# A nanobody on the strand face of a ubiquitin-like domain

The surface this nanobody covers is a patch of beta strands, with tyrosine and isoleucine side chains in the middle and polar, often charged loops around the rim. It belongs to a ubiquitin-like domain-containing protein from Paramecium. Every structure and binding verdict here comes from computation, with no experiment behind it.

Target sequence: MNQRFKCCTNESIQDRFTIIVENHENDRDYIEVTLNEKIFDVKKRIFNQQINPAKSQLYFKRTKLQNDQTIKDCQLKQDSMVYIIYGDNISE

Starting nanobody: QVQLVESGGGLVQPGRSLRLSCAASGYTESPLIMAWYRQAPGKQRELVASIFIDGVSYYADSVKGRFTISRDNGKNTVYLQMNSLKPEDTAVYYCNVRDDNYWGQGTQVTVSS

Numbering runs sequentially along each chain, without an antibody scheme. In each round, a script makes replacements in the template, the best design so far, and the variant is compared with that template. Replacements are always in the binder.

## The central patch and its flanks

Problem: Round 1 changes leucine 32 to aspartate and phenylalanine 52 to tryptophan. Both originals rest on the target's Tyr59, with Leu32 also reaching its Tyr83 and Phe52 its Ile85. What does this pair do to binding?

Solution: It weakens predicted binding greatly, and no reliable pose emerges. Burying a charge against aromatic rings is probably costly, and tryptophan may crowd the site, but their effects cannot be separated.

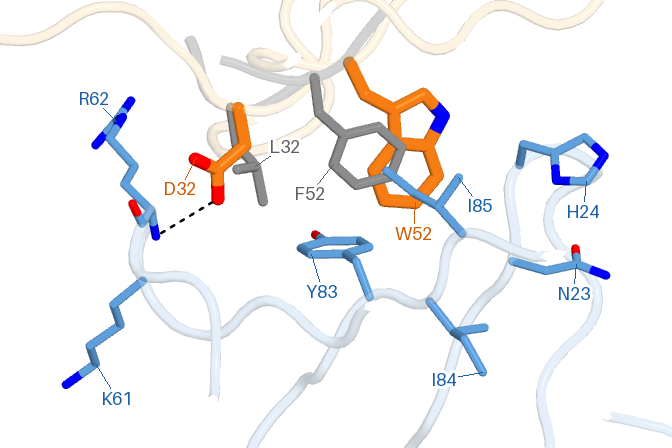
Leucine 32 to aspartate and phenylalanine 52 to tryptophan near target Tyr83 and Ile85, with old side chains gray, new ones orange and target residues blue. Dashes in these pictures mark polar contacts in a single prediction; only those that persist from model to model count as bonds in the text.

Problem: Round 2 changes glutamate 29 to glycine, serine 57 to threonine and tyrosine 58 to isoleucine. On the target, Glu29 salt-bridges Arg62, Ser57 pairs backbones with Ser91, and Tyr58 lies against His24, Ile85 and Asn89 while hydrogen-bonding to Glu25. Tell me whether this affects binding.

Solution: It seems to: predicted binding falls sharply, leaving the placement uncertain. Giving up a salt bridge and a broad ring together may be too much.

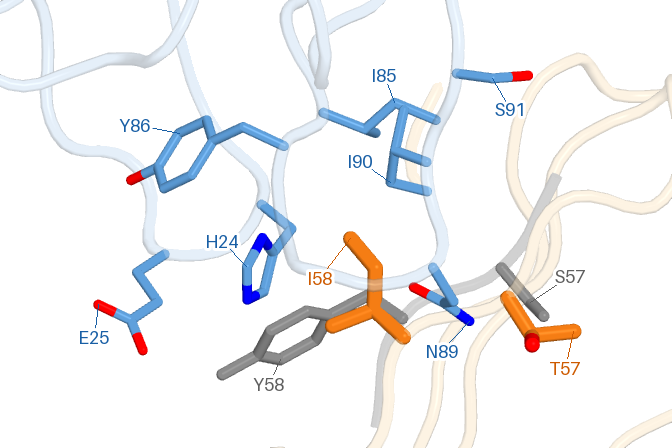
Tyrosine 58 to isoleucine and serine 57 to threonine, beside target His24, Ile85 and Ser91.

Problem: Round 3 changes tyrosine 58 to tryptophan, tyrosine 59 to arginine and arginine 98 to lysine. Tyr58 sits among the target's His24, Glu25, Ile85 and Asn89. The binder's Tyr59 bonds through its backbone to target Asn89, and Arg98 engages target Glu22 and Asn26. Is this variant going to bind worse?

Solution: No, it is predicted to bind better, and it becomes the template. Trp58 keeps the packing and now hydrogen-bonds to His24 instead of Glu25, while Arg59 still holds Asn89 by its backbone. Lys98 preserves the salt bridge and hydrogen bond and also leans on Glu22 and target Tyr83. Fuller packing may explain the gain, though no replacement can claim it alone.

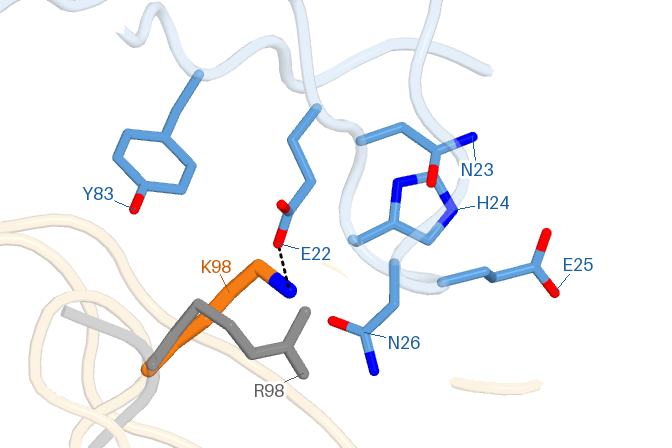
Arginine 98 to lysine, near target Glu22, Asn26 and Tyr83.

Problem: Round 4 changes glutamate 29 to tyrosine, serine 57 to threonine and tryptophan 58 to tyrosine. Their target partners are, respectively, Arg62, Ser91, and the cluster of His24, Ile85 and Asn89. What happens to binding?

Solution: It weakens in the prediction. Tyr29 touches Arg62 without a salt bridge, and Tyr58 bonds to target Glu25 but loses Asn89 and the His24 hydrogen bond. These losses seem to outweigh Thr57's added bond to Ser91.

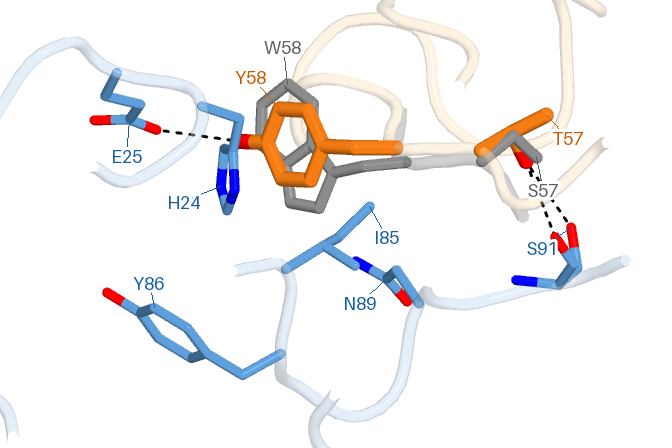
Tryptophan 58 to tyrosine and serine 57 to threonine, with target His24, Glu25 and Ser91.

## Around the target's tyrosines

Problem: Round 5 changes leucine 32 to tryptophan, phenylalanine 52 to serine and aspartate 99 to asparagine. All the originals touch the target's Tyr83. Leu32 and Phe52 also meet its Tyr59, and Phe52 its Ile85. Does this affect binding?

Solution: It seems to: modelled binding is far weaker, with no dependable pose. Serine probably leaves the hydrophobic patch uncovered, and tryptophan may be too bulky at 32.

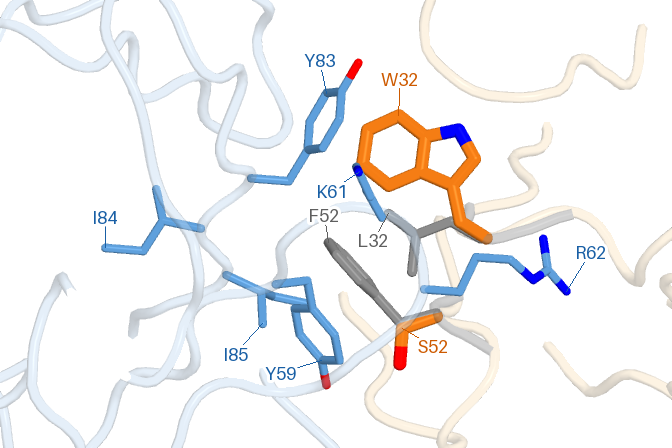
Leucine 32 to tryptophan and phenylalanine 52 to serine, overlaid on the template's pose near target Tyr59, Tyr83 and Ile85.

Problem: Round 6 changes proline 31 to glycine and leucine 32 to isoleucine. Pro31 only grazes the target's Arg62, while Leu32 lies on its Tyr59 and Tyr83. Will the variant bind worse?

Solution: Yes, worse by prediction. Gly31 makes no lasting contact, and Ile32 leaves both tyrosines for target Lys61. Isoleucine's earlier branching may fit poorly, or glycine may loosen the loop.

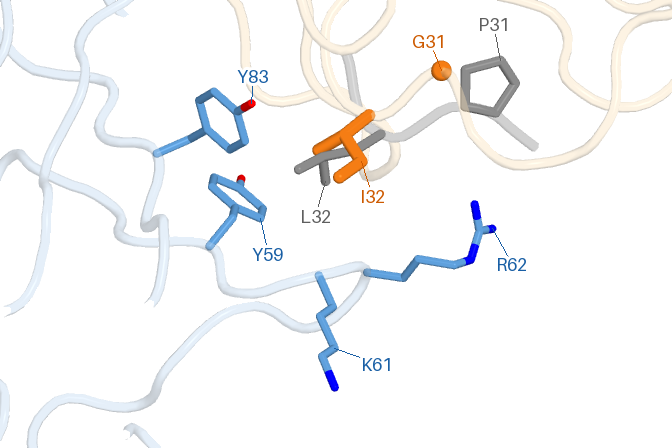
Leucine 32 to isoleucine and proline 31 to glycine, near target Tyr59, Lys61 and Tyr83.

Problem: Round 7 changes proline 31 to glutamate and valine 56 to tryptophan. Pro31 skims the target's Arg62, and Val56 rests on its Ile85. What does this do to binding?

Solution: It weakens predicted binding severely, and the complex has no trustworthy arrangement. A large ring may not fit where valine does, though losing proline's rigidity could also matter.

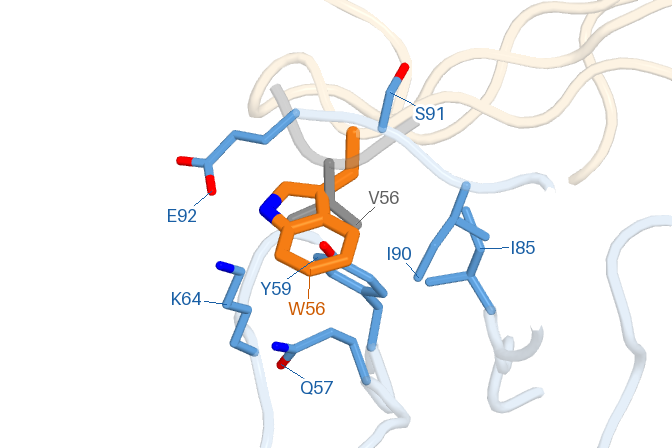
Valine 56 to tryptophan, among target Gln57, Ile85 and Glu92.

Problem: Round 8 changes only phenylalanine 52 to isoleucine. The ring spans the target's Tyr59, Tyr83 and Ile85. Tell me whether binding changes.

Solution: It seems to: computed binding weakens. Ile52 keeps Tyr59 and Ile85 but misses Tyr83, suggesting that in this template the smaller side chain leaves a gap.

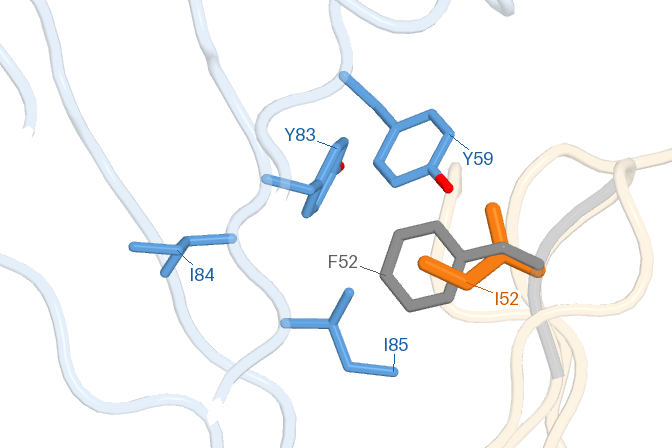
Phenylalanine 52 to isoleucine, facing target Tyr59, Tyr83 and Ile85.

## Where CDR1 and CDR2 meet the target

Problem: Round 9 changes isoleucine 53 to tryptophan, aspartate 54 to lysine and tryptophan 58 to glutamine. On the target, Ile53 brushes Arg62, Asp54 bonds to Tyr59 and salt-bridges Lys64, and Trp58 covers His24, Ile85 and Asn89. Is this variant going to bind worse?

Solution: Yes, far worse in the model, which finds no convincing pose. Lys54 would face the target's positive Lys64, so repulsion is a plausible contributor.

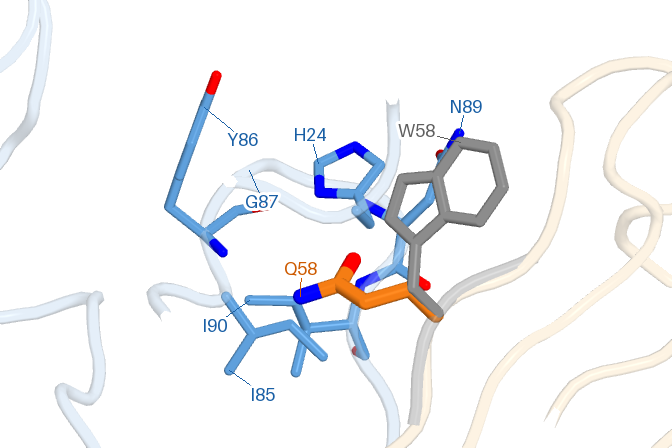
Tryptophan 58 to glutamine, overlaid on the template's pose near target His24, Ile85 and Asn89.

Problem: Round 10 changes serine 30 to glycine, leucine 32 to asparagine and arginine 59 to valine. Ser30 and Arg59 bond through their backbones to the target's Arg62 and Asn89, respectively, and Leu32 covers its Tyr59 and Tyr83. What does this do to binding?

Solution: It weakens predicted binding. Both backbone bonds survive, but Asn32 abandons the tyrosines to bond with the backbone of target Lys61. The binder's Ser57 also loses a bond to target Ser91. Lost hydrophobic cover is a likely cause.

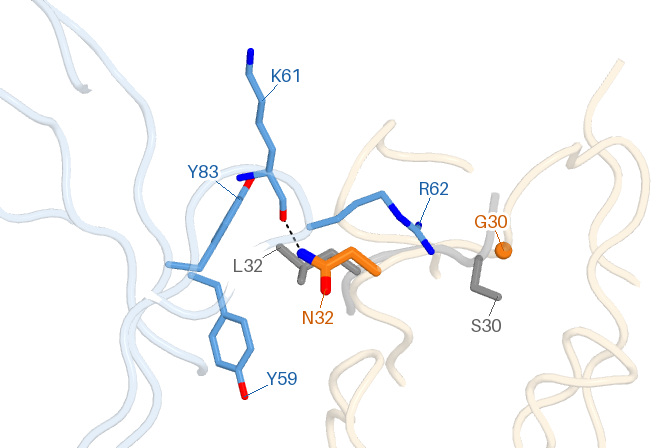
Leucine 32 to asparagine and serine 30 to glycine, near target Tyr59, Lys61 and Arg62.

Problem: Round 11 changes leucine 32 to phenylalanine and serine 50 to threonine. Leu32 contacts the target's Tyr59 and Tyr83, while Ser50 hardly reaches its His24. Tell me whether this affects binding.

Solution: It seems to: predicted binding improves, making this the template. Phe32 keeps both tyrosines and adds target Arg62, and Thr50 lightly touches His24 and target Ile85. The binder's Ser57 drops a bond to target Ser91. A medium-sized flat ring plausibly suits aromatic and arginine neighbours, although threonine may share the credit.

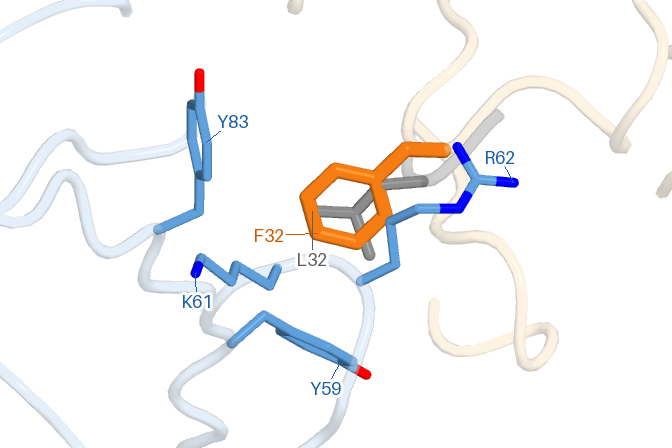
Leucine 32 to phenylalanine, beside target Tyr59, Arg62 and Tyr83.

## Along CDR2

Problem: Round 12 changes isoleucine 53 to aspartate, aspartate 54 to tyrosine and tryptophan 58 to tyrosine. On the target, Ile53 grazes Arg62, Asp54 holds Tyr59 and Lys64, and Trp58 meets His24, Ile85, Asn89 and now Ile90. Will this variant bind worse?

Solution: Yes, much worse by prediction, with no settled pose. Tyrosine cannot supply Asp54's salt bridge, which may matter, but the other replacements cloud the cause.

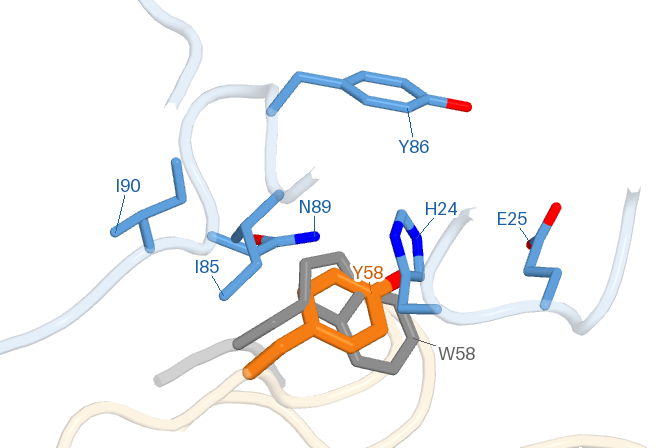
Tryptophan 58 to tyrosine, near target His24, Ile85, Asn89 and Ile90.

Problem: Round 13 changes only tryptophan 58 to glutamine. The ring hydrogen-bonds to the target's His24 and nestles against it, Ile85, Asn89 and Ile90. What does this do to binding?

Solution: It weakens modelled binding. Gln58 keeps the other partners and bonds to the backbone of target Tyr86, but loses His24. The binder's Tyr37 also loses a hydrogen bond to target Asn26. Tryptophan's advantage probably lies in spanning the whole site while donating a hydrogen bond.

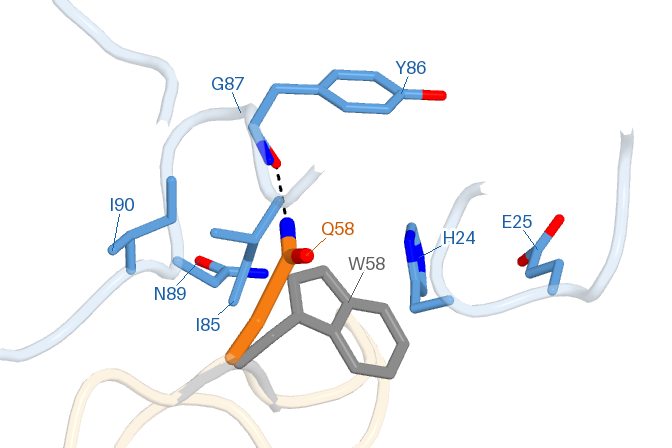
Tryptophan 58 to glutamine, with target His24, Tyr86 and Asn89.

Problem: Round 14 again changes phenylalanine 52 to isoleucine, now in a template carrying Phe32 and Thr50. Phe52 still covers the target's Tyr59, Tyr83 and Ile85. Does this affect binding?

Solution: It seems to: predicted binding improves, and the variant becomes the template. Ile52 now reaches Tyr83 as well as Tyr59 and Ile85, and the binder's Asp99 gains a salt bridge to target Arg62. Phe32 slips off Tyr83, Tyr37 loses target Asn26, and Lys98 stops leaning on target Glu22. The reversal from round 8 suggests that a larger residue at 32 or 50 makes a smaller one preferable at 52.

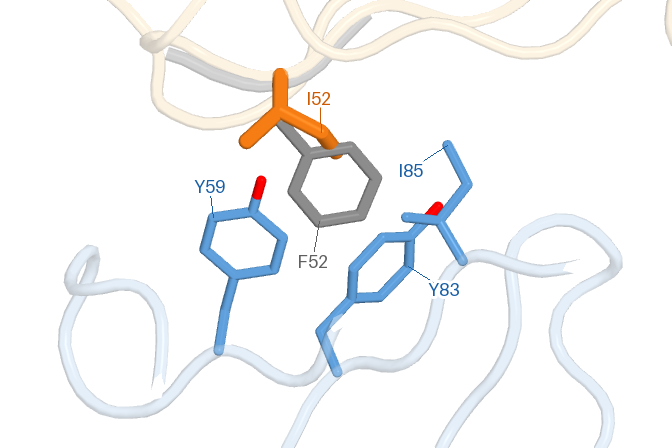
Phenylalanine 52 to isoleucine, against target Tyr59, Tyr83 and Ile85.

## The loops at the rim

Problem: Round 15 changes glutamate 29 to glycine, proline 31 to lysine and isoleucine 33 to leucine. Glu29 salt-bridges the target's Arg62, which Pro31 brushes, and Ile33 rests on its Tyr83. Is this variant going to bind worse?

Solution: Yes, far worse in the prediction. Leu33 keeps Tyr83 and the binder's Phe32 regains it, but Gly29 has no stable contact and Lys31 only skims Arg62. Removing a negative charge and adding a positive one beside that arginine is the likely trouble.

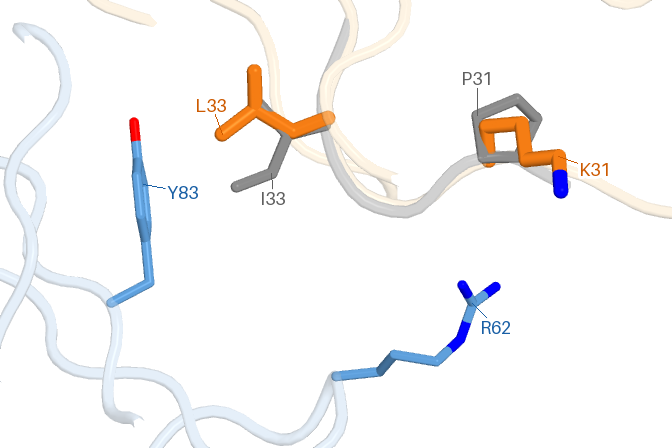
Isoleucine 33 to leucine and proline 31 to lysine, near target Arg62 and Tyr83.

Problem: Round 16 changes valine 56 to tyrosine and tryptophan 58 to tyrosine. Val56 touches the target's Ile85 and Glu92, and Trp58 its His24, Ile85, Asn89 and Ile90. What does this do to binding?

Solution: It weakens predicted binding greatly. Tyr56 shifts to target Gln57 and Ile90, while Tyr58 keeps only its packing against His24 and Ile85. The binder's Ser57 loses its backbone pairing with target Ser91, and Arg59 and Asp61 lose their bonds to Asn89, despite a new salt bridge from Arg59 to target Asp88. The pair appears to pry CDR2 out of alignment with this loop.

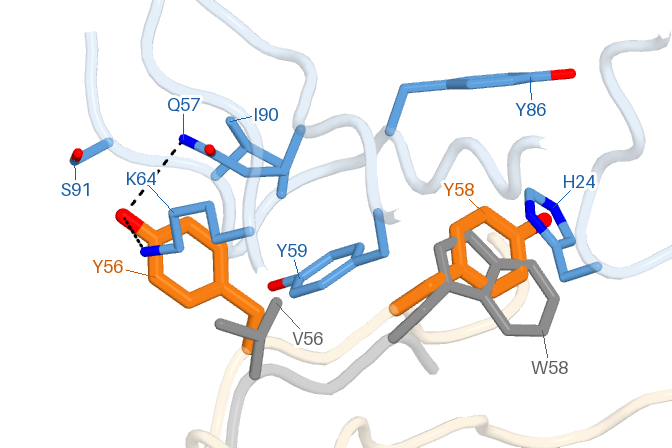
Valine 56 to tyrosine and tryptophan 58 to tyrosine, near target His24, Gln57 and Ile90.

## What this target wants

The best design comes from round 14 and carries Phe32, Thr50, Ile52, Trp58, Arg59 and Lys98. It is predicted to bind far better than the start, with a confidently modelled interface.

Final nanobody: QVQLVESGGGLVQPGRSLRLSCAASGYTESPFIMAWYRQAPGKQRELVATIIIDGVSWRADSVKGRFTISRDNGKNTVYLQMNSLKPEDTAVYYCNVKDDNYWGQGTQVTVSS

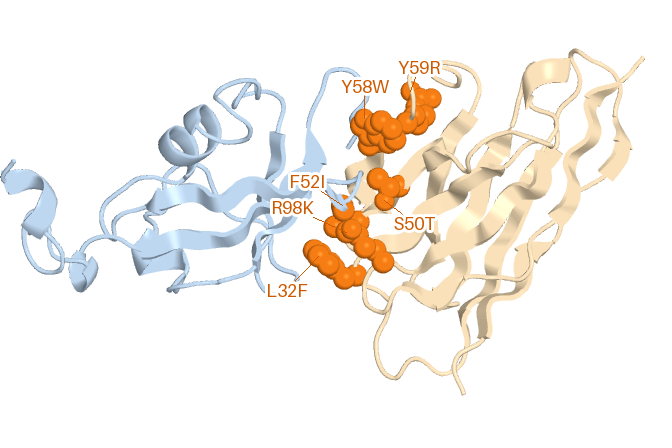
The whole final complex, with the target pale blue, the binder pale orange and side chains that differ from the start as orange spheres.

The predictions favor fitted hydrophobic cover over the target's Tyr59, Tyr83 and Ile85, supplied by the binder's Phe32, Ile33, Ile52 and compact Val56. Isoleucine at 52 is preferred only once Phe32 and Thr50 are present. At 58 they favor tryptophan, reaching from the target's His24 to its Asn89 and Ile90.

At the rim, the favored design matches charges: binder Glu29 and Asp99 to target Arg62, Asp54 to target Lys64, and Lys98 to target Glu22. Binder positions 57 and 59 hold the target's Ser91 and Asn89 mainly through backbone bonds.

The predictions argue against polar residues at 32 and 52, tryptophan at either, large rings at 56, a smaller side chain at 58, and loss of the acids at 29 and 54. Most of these warnings rest on combined replacements, so they are less certain individually than the preference for tryptophan over glutamine at 58.